# Editing a minibinder against an EthD domain-containing protein

An exposed leucine stood out on one helix of the target, an EthD domain-containing protein. Its hydrophobic side chain lay among charged neighbours, and three side chains of the starting design, an 89-residue minibinder, gathered around it.

Target sequence: MLAFCAYYEGQVKGSEAEFDAYIQEVHLPLVAKYPKLQQLRFLKGMTREGLPPKFYLTFELFFKDWDDFEVAKISAERQLAVEDALKLEAMFDGKIHHVVYEMQDIPVAE

Starting binder sequence: SSESESLIAAMKAAGKMYEYAKEKGRGEEFLERIRSQAESKSADELRKMLYSVLREAEKEFGVSKEELEDSEDSPEGFLSVYDALSDFR

Structure prediction before any mutation:
């Protein structure tokens, strides 16, 4: 299984509440329509030990394999999400990093 | 924003040209031309750069501006251009 992750490093230019609502209610619903997508996860960075998170937020897309990832990568659904992302990025002062991971589940102790 | 919409329009036009380049076996050459010029540019600078690349490609691939405008939208072409602009790996 593959995990395609986007990491938002920086800060929101305006209202964090408005940005967070927009990404969850407008942007990510477009991403959720990607063909072959197994799961979509939103991760909000939290303060820990009095320190701000390194990433404001992360979202993760899960695909069965590289073939399914490529179907999503070239899809009309992704085109609409990218067009929205260009507008969304105008609200964010920072960088967006992308990584694809090979994913393996490790059994945990009972 | 109108700046984001203008960049999107340029990217769509470049995506259509990419399909012509691919038909001539020069798709990757076209994308590399974009990628090599994308670093540290604003949306407006990227838009201007894309139209400059398109003017050269019109001559090189024998595609008029009108022919390109009448071409079918290409999600693959648009996304290949976006990935080249963003150094997407």
């Amino acid at each position: 299984m593959l995990a395609f992750c986007a990491y938002y490093e920086g800060q929101v230019k305006g209202s964090e509440a408005e940005f967070d609502a927009y990404i969850q209610e407008v942007h990510l619903p477009l991403v959720a329509k990607y063909p072959k997508l197994q799961q979509l996860r939103f991760l909000k960075g939290m303060t820990r030990e009095g320190l701000p998170p390194k990433f404001y937020l992360t979202f993760e897309l899960f695909f069965k394999d590289w073939d399914d990832f490529e179907v999503a990568k070239i899809s009309a659904e992704r085109q609409l999400a990218v067009e929205d992302a260009l507008k969304l990025e105008a609200m964010f002062d920072g960088k967006i990093h992308h990584v694809v991971y090979e994913m393996q589940d490790i059994p945990v102790a009972e | 924003s109108s700046e984001s919409e203008s960049l999107i329009a340029a990217m769509k036009a470049a995506g259509k040209m990419y399909e012509y380049a691919k038909e001539k076996g020069r798709g990757e050459e076209f994308l590399e031309r974009i990628r090599s010029q994308a670093e540290s540019k604003s949306a407006d600078e990227l838009r201007k750069m894309l139209y400059s690349v398109l003017r050269e490609a019109e001559k090189e691939f024998g595609v008029s501006k009108e022919e390109l405008e009448d071409s079918e939208d290409s999600p693959e072409g648009f996304l290949s251009v976006y990935d080249a602009l963003s150094d997407f790996r």

Nothing here was measured: the structures were predicted, and each effect on binding was a computational judgement of the modelled interface.

That leucine was the target's Leu86, and the binder met it with Ile8 and Met11 from helix 1 and Tyr82 from helix 5. Also on helix 5, binder Phe78 and Leu79 lay against the target's Gln79 and Val82. Salt bridges joined binder Lys12 to target Glu83, and binder Asp83 to target Arg78. Every edit was made to the binder, and each variant was compared with its parent, the best design up to that point.

## 1. K12R + P75A + D83F

Together, K12R + P75A + D83F were predicted to be neutral, and the parent was kept. Binder Arg12 preserved the salt bridge to target Glu83, while Ala75 rested on target Ala76 as proline had. Binder Phe83 exchanged the aspartate's bridge to target Arg78 for packing against target Lys73, and binder Phe88 lost touch with target Phe4. The Arg78 bridge therefore seemed replaceable in this setting.

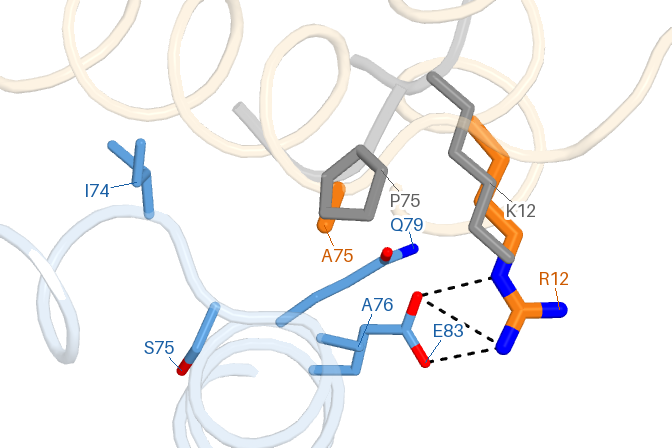
P75A and K12R are shown near target Ala76 and Glu83, with old side chains in gray, new ones in orange and target residues in blue. Here and below, any dashes link polar atoms that lie close in one sampled model; the text counts only contacts that most of the models share.

## 2. E5L + I8A + K12R

Computed binding went down with E5L + I8A + K12R, and these helix 1 edits were dropped. Binder Ile8 had packed against the target's Glu83 and Leu86, whereas the short alanine only grazed Leu86. Binder positions 5 and 12 behaved as before, and Ser4 gained a contact with target Leu86. Lost hydrophobic bulk at position 8 was the likeliest cause, although that edit was not tested alone.

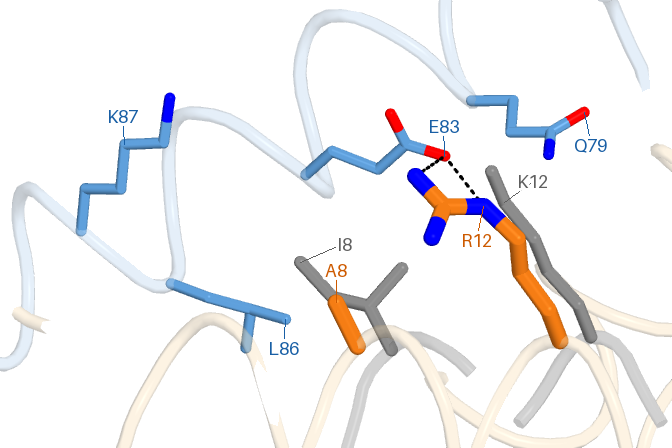
I8A and K12R appear beside target Glu83, Leu86 and Lys87.

## 3. A43K

A43K scored above the parent and took its place. Alanine at this position on binder helix 3 had made no lasting contact with the target. The long, flexible lysine reached the backbone of target Leu86 and formed a hydrogen bond. Since this was the only edit, the predicted gain belonged to it, probably because it brought another helix into the interface.

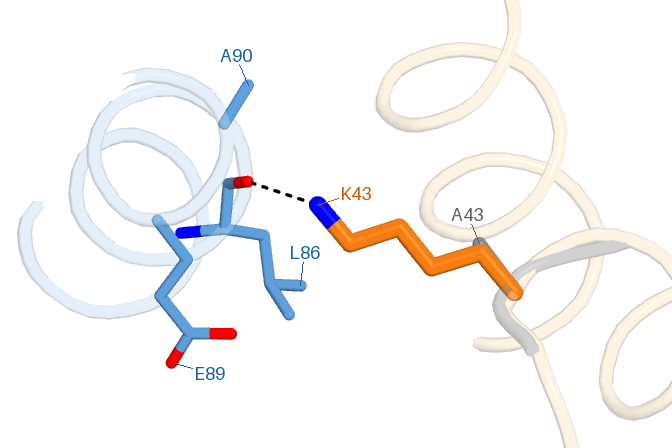
A43K is drawn with target Leu86, Glu89 and Ala90.

## 4. S4Q + K43F + P75T + F88Q

The variant S4Q + K43F + P75T + F88Q scored about level with the parent and was not adopted. Binder Ser4 and Lys43 had both hydrogen-bonded to the backbone of target Leu86. Their replacements packed against that residue instead, with Phe43 also meeting target Glu89. Binder Thr75 traded packing on target Ala76 for a hydrogen bond to target Gln79, and binder Glu76 left target Ile74. Binder position 88 had no stable contact in either design. Gains and losses may have cancelled.

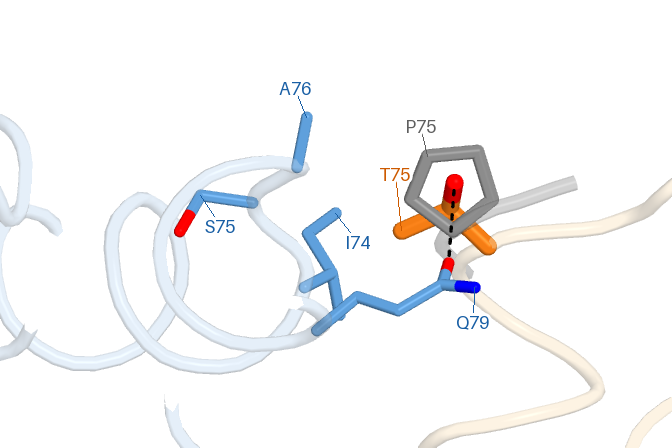
P75T is shown with target Ile74, Ser75, Ala76 and Gln79.

## 5. L79W

L79W was predicted to be severely damaging, so the parent stayed. Binder Leu79 had nestled among the target's Ile74, Arg78, Gln79 and Val82. With tryptophan there, the binder could not be placed reliably, leaving no new contacts to interpret. The large, rigid indole ring was plausibly too much for such an enclosed spot.

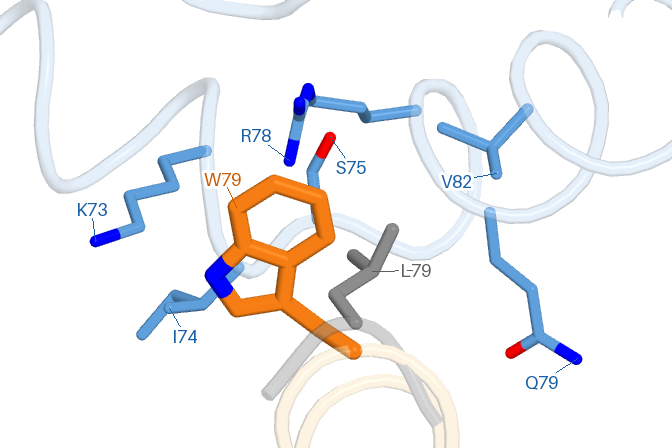
L79W appears among target Ile74, Arg78, Gln79 and Val82.

## 6. K12H + F78Q + F88W

With K12H + F78Q + F88W, computed binding fell sharply, and the set was discarded. The model gave no dependable arrangement of the two proteins. Histidine, shorter than lysine and usually uncharged, would be a poor partner for target Glu83. Glutamine would lack the aromatic face that binder Phe78 had laid on target Gln79, Val82 and Glu83. Either loss could have mattered, as could the added bulk in the binder's tail at position 88.

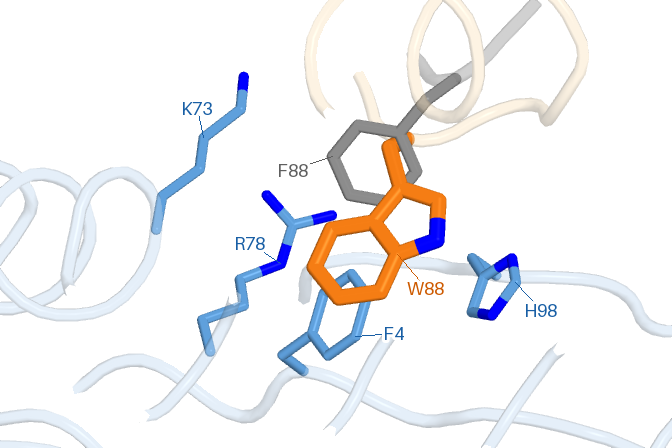
F88W is drawn near target Phe4, Lys73, Arg78 and His98.

## 7. E76D

E76D scored far below the parent and was rejected. On helix 5, binder Glu76 had leaned against target Ile74, which aspartate scarcely reached. The edit kept the charge and removed one methylene group, suggesting that side-chain length mattered here. The small change in contact did not fully explain so large a drop.

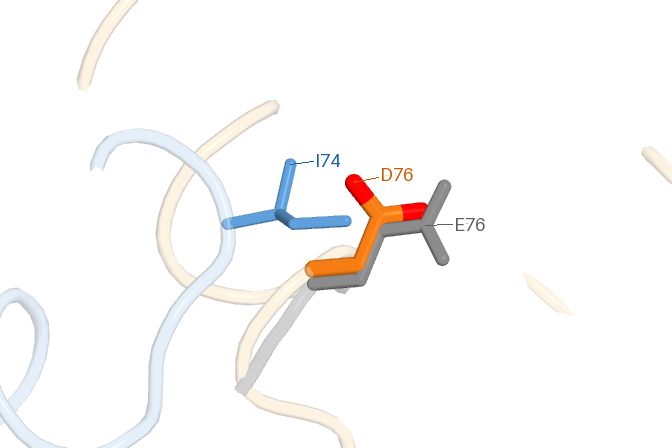
E76D is shown beside target Ile74.

## 8. L79E

L79E was predicted to be tolerated, with no gain to justify replacing the parent. Binder Glu79 gave up leucine's broad packing, but lay against target Lys73 and formed a salt bridge with target Arg78. Binder Asp83 switched its own bridge from that arginine to target Lys73, and binder Pro75 picked up target Ser75. The two basic target residues apparently let a polar side chain stand in for a hydrophobic one.

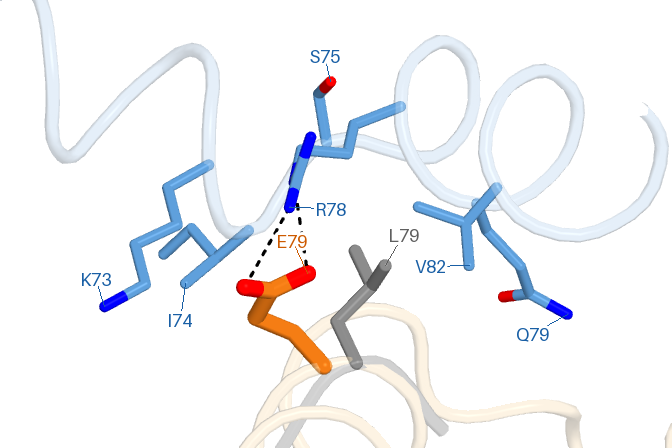
L79E appears with target Lys73, Ile74, Arg78 and Val82.

## 9. E5Q + I8T + K12I + F78Y

The combination E5Q + I8T + K12I + F78Y was predicted to be strongly deleterious and went no further. No trustworthy complex emerged. Binder Ile12 could not pair with the charge of target Glu83, and Thr8 offered less hydrophobic surface to target Leu86. Binder Tyr78 added a hydroxyl to a packed ring, while position 5 had only brushed target Lys87. The blame could not be divided among the edits.

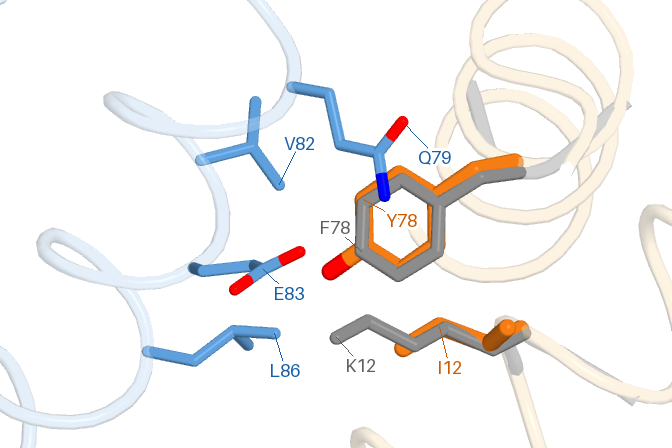
F78Y and K12I, with the variant laid onto the parent's pose, are shown near target Gln79, Val82 and Glu83.

## 10. K43I + F78W + L79V + F88A

Computed binding dropped steeply for K43I + F78W + L79V + F88A, leaving the parent in place. The binder's position became uncertain. Its Ile43 side chain could not supply lysine's hydrogen bond to target Leu86. On helix 5, a larger ring at 78 and a shorter, branched side chain at 79 may have spoiled the fit around target Val82. Binder Phe88 had no persistent contact to lose.

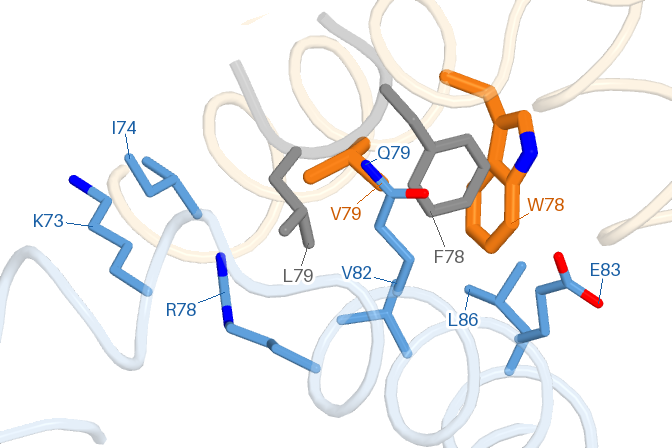
L79V and F78W are drawn with target Arg78, Gln79, Val82 and Glu83.

## 11. S4Y + E5W + S74Y + L79W

S4Y + E5W + S74Y + L79W scored far below the parent and was set aside. Large aromatics replaced binder Ser4 and Glu5, near target Lys87, and the loop residue Ser74, near target Gln79, and no reliable docking was found. L79W alone had already done the same, so this variant said little about the other three edits.

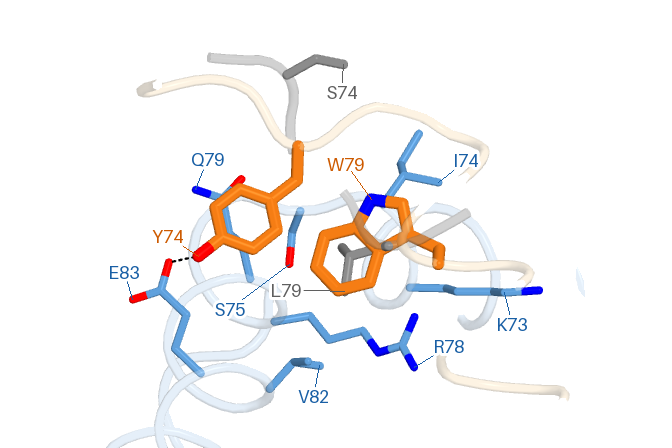
L79W and S74Y appear near target Ile74, Arg78 and Gln79.

## 12. S4A + D73P + S86K

Computed binding went up with S4A + D73P + S86K, which became the parent. Binder Ser86 on helix 5 had made no consistent contact, but lysine there formed a salt bridge with target Glu89, and binder Lys43 joined it. Binder Ala4 lost serine's hydrogen bond yet packed against target Leu86 and Lys87. Binder Pro73 stayed off the interface, though it may have stiffened its loop. The new charge pairing was an attractive explanation, but no edit was isolated.

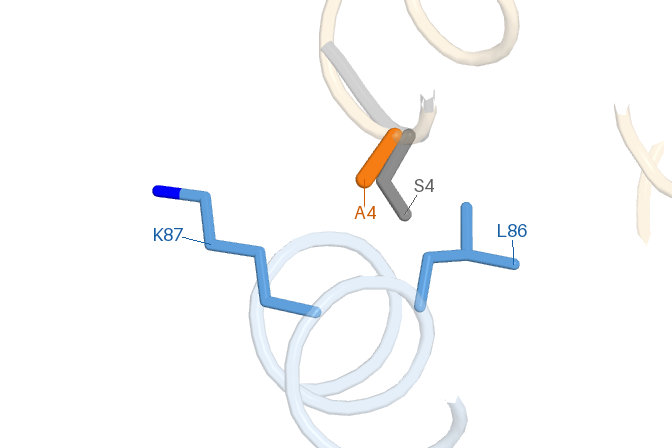
S4A is shown beside target Leu86 and Lys87.

## 13. E76Y + L79W + Y82R

E76Y + L79W + Y82R was predicted to be highly damaging and was not retained. The model could not settle on a binding position. All three edits altered helix 5 packing, including that of binder Glu76 on target Ile74 and of binder Tyr82 on target Val82 and Leu86. With L79W present again, any separate cost of the other two remained unknown.

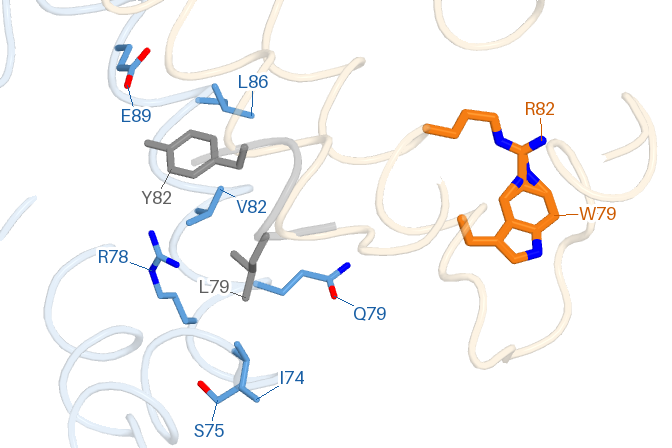
L79W and Y82R, with the variant superimposed on the parent's pose, are drawn with target Arg78, Val82 and Leu86.

## 14. E28K

Computed binding held about steady under E28K, and the parent was unchanged. Neither glutamate nor lysine at this position on binder helix 2 engaged the target, which probably explained why even a charge reversal made so little difference.

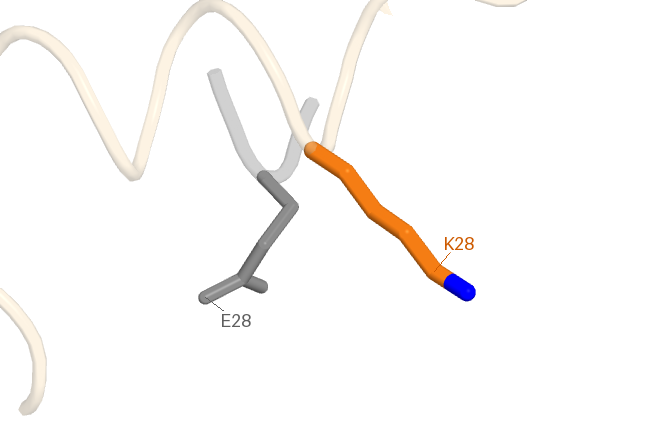
E28K is shown with no target residue close enough to be drawn.

## 15. S6G + K12R + R89L

The edits S6G + K12R + R89L were predicted to be deleterious and were left behind. Binder Arg12 again kept the bridge to target Glu83, and the terminal Leu89 just skimmed target Leu86. Elsewhere, binder Ala4 lost its packing on that target leucine, and binder Lys86 came near the like charge of target Arg78. Binder Gly6 made no contact, but glycine favors helices poorly and may have loosened helix 1.

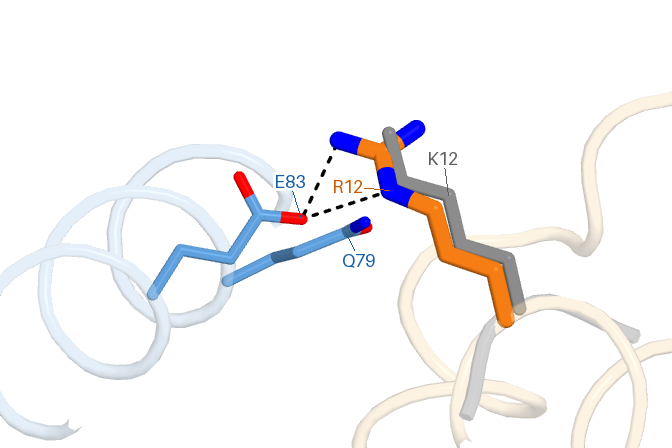
K12R appears with target Gln79 and Glu83.

## 16. R55K + D70K + S71M + L79N

R55K + D70K + S71M + L79N was predicted to be advantageous, and all four edits passed into the new parent. Binder positions 55, 70 and 71 stayed clear of the target. Where leucine had only packed, binder Asn79 hydrogen-bonded to the backbone of target Lys73 and Ser75 while resting against target Lys73, Arg78 and Gln79. Binder Glu76 gained a backbone-to-backbone hydrogen bond with target Ile74, and binder Asp83 added a bridge to target Lys73.

Asparagine's compact amide can both donate and accept hydrogen bonds, which suits exposed backbone. L79N was thus the likeliest contributor, although it was never tried alone.

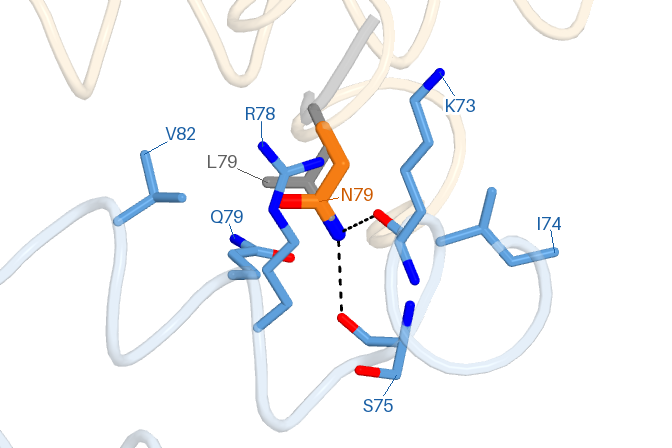
L79N is drawn among target Lys73, Ile74, Ser75 and Arg78.

## 17. A4T + L7A + K43R + N79S

A large fall in computed binding followed A4T + L7A + K43R + N79S, so the parent stood. Of asparagine's contacts, binder Ser79 kept only the hydrogen bond to target Lys73, and binder Glu76 lost its backbone bond to target Ile74. Binder Arg43 touched target Ala90 in place of Leu86 and Glu89. Although binder Thr4 packed as alanine had, Tyr82 came away from target Leu86, and binder Ala7 lost a faint contact there. Both ends of the interface seemed to have frayed.

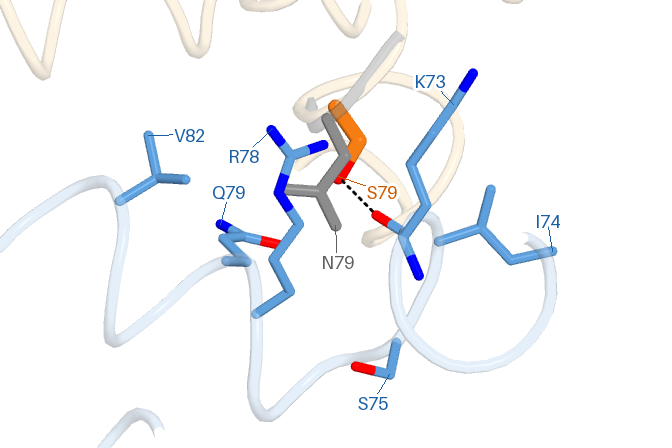
N79S is shown near target Lys73, Ser75, Arg78 and Gln79.

## 18. L7R + K43L + N79E + K86D

L7R + K43L + N79E + K86D scored far below the parent and was discarded. No credible bound pose was obtained. Both binder lysines that had paired with target Glu89 were gone, one replaced by a potentially repulsive aspartate, and binder Arg7 put a charge near target Leu86. Glutamate at binder position 79 had earlier matched leucine, but it could not donate hydrogen bonds as asparagine could. Any of these changes might have contributed.

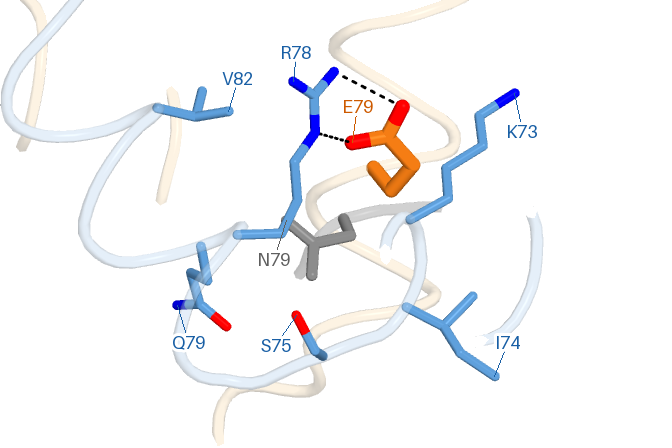
N79E appears beside target Lys73, Ser75 and Arg78.

## The final design

Variant 16 was the best overall. It scored far above the starting design, and its interface was predicted with confidence. It carried S4A + A43K + R55K + D70K + S71M + D73P + L79N + S86K.

Final binder sequence: SSEAESLIAAMKAAGKMYEYAKEKGRGEEFLERIRSQAESKSKDELRKMLYSVLKEAEKEFGVSKEELEKMEPSPEGFNSVYDALKDFR

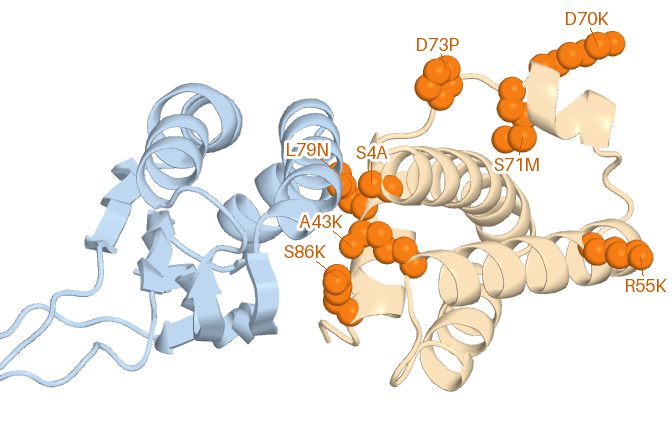
The whole final complex is shown with the target in pale blue, the binder in pale orange and the side chains that differ from the start as orange spheres.

## What this target wants from a binder

The predictions favored a hydrophobic cover over the target's Val82 and Leu86, supplied by binder Ile8, Met11, Phe78 and Tyr82, with Ala4 at the edge. Around it they favored complementary charges: binder lysine or arginine at 12 for target Glu83, binder Lys43 and Lys86 for target Glu89, and binder Asp83, apparently less essential, for target Lys73 and Arg78.

Along the target's Lys73 to Ser75, the preferred binder had glutamate at 76 to reach target Ile74 and asparagine at 79 to bond with the backbone. Binder Pro75 on target Ala76 seemed more open to change. Binder Phe88 finished against target Phe4, Phe69 and His98, although its contacts had come and gone.

The clearest things to avoid were tryptophan at binder position 79 and aspartate at 76, each predicted to be very damaging alone. On the weaker evidence of combined edits, the predictions also disfavored shrinking binder Ile8, replacing its Phe78, or stripping away the positive charges facing the target's Glu83 and Glu89.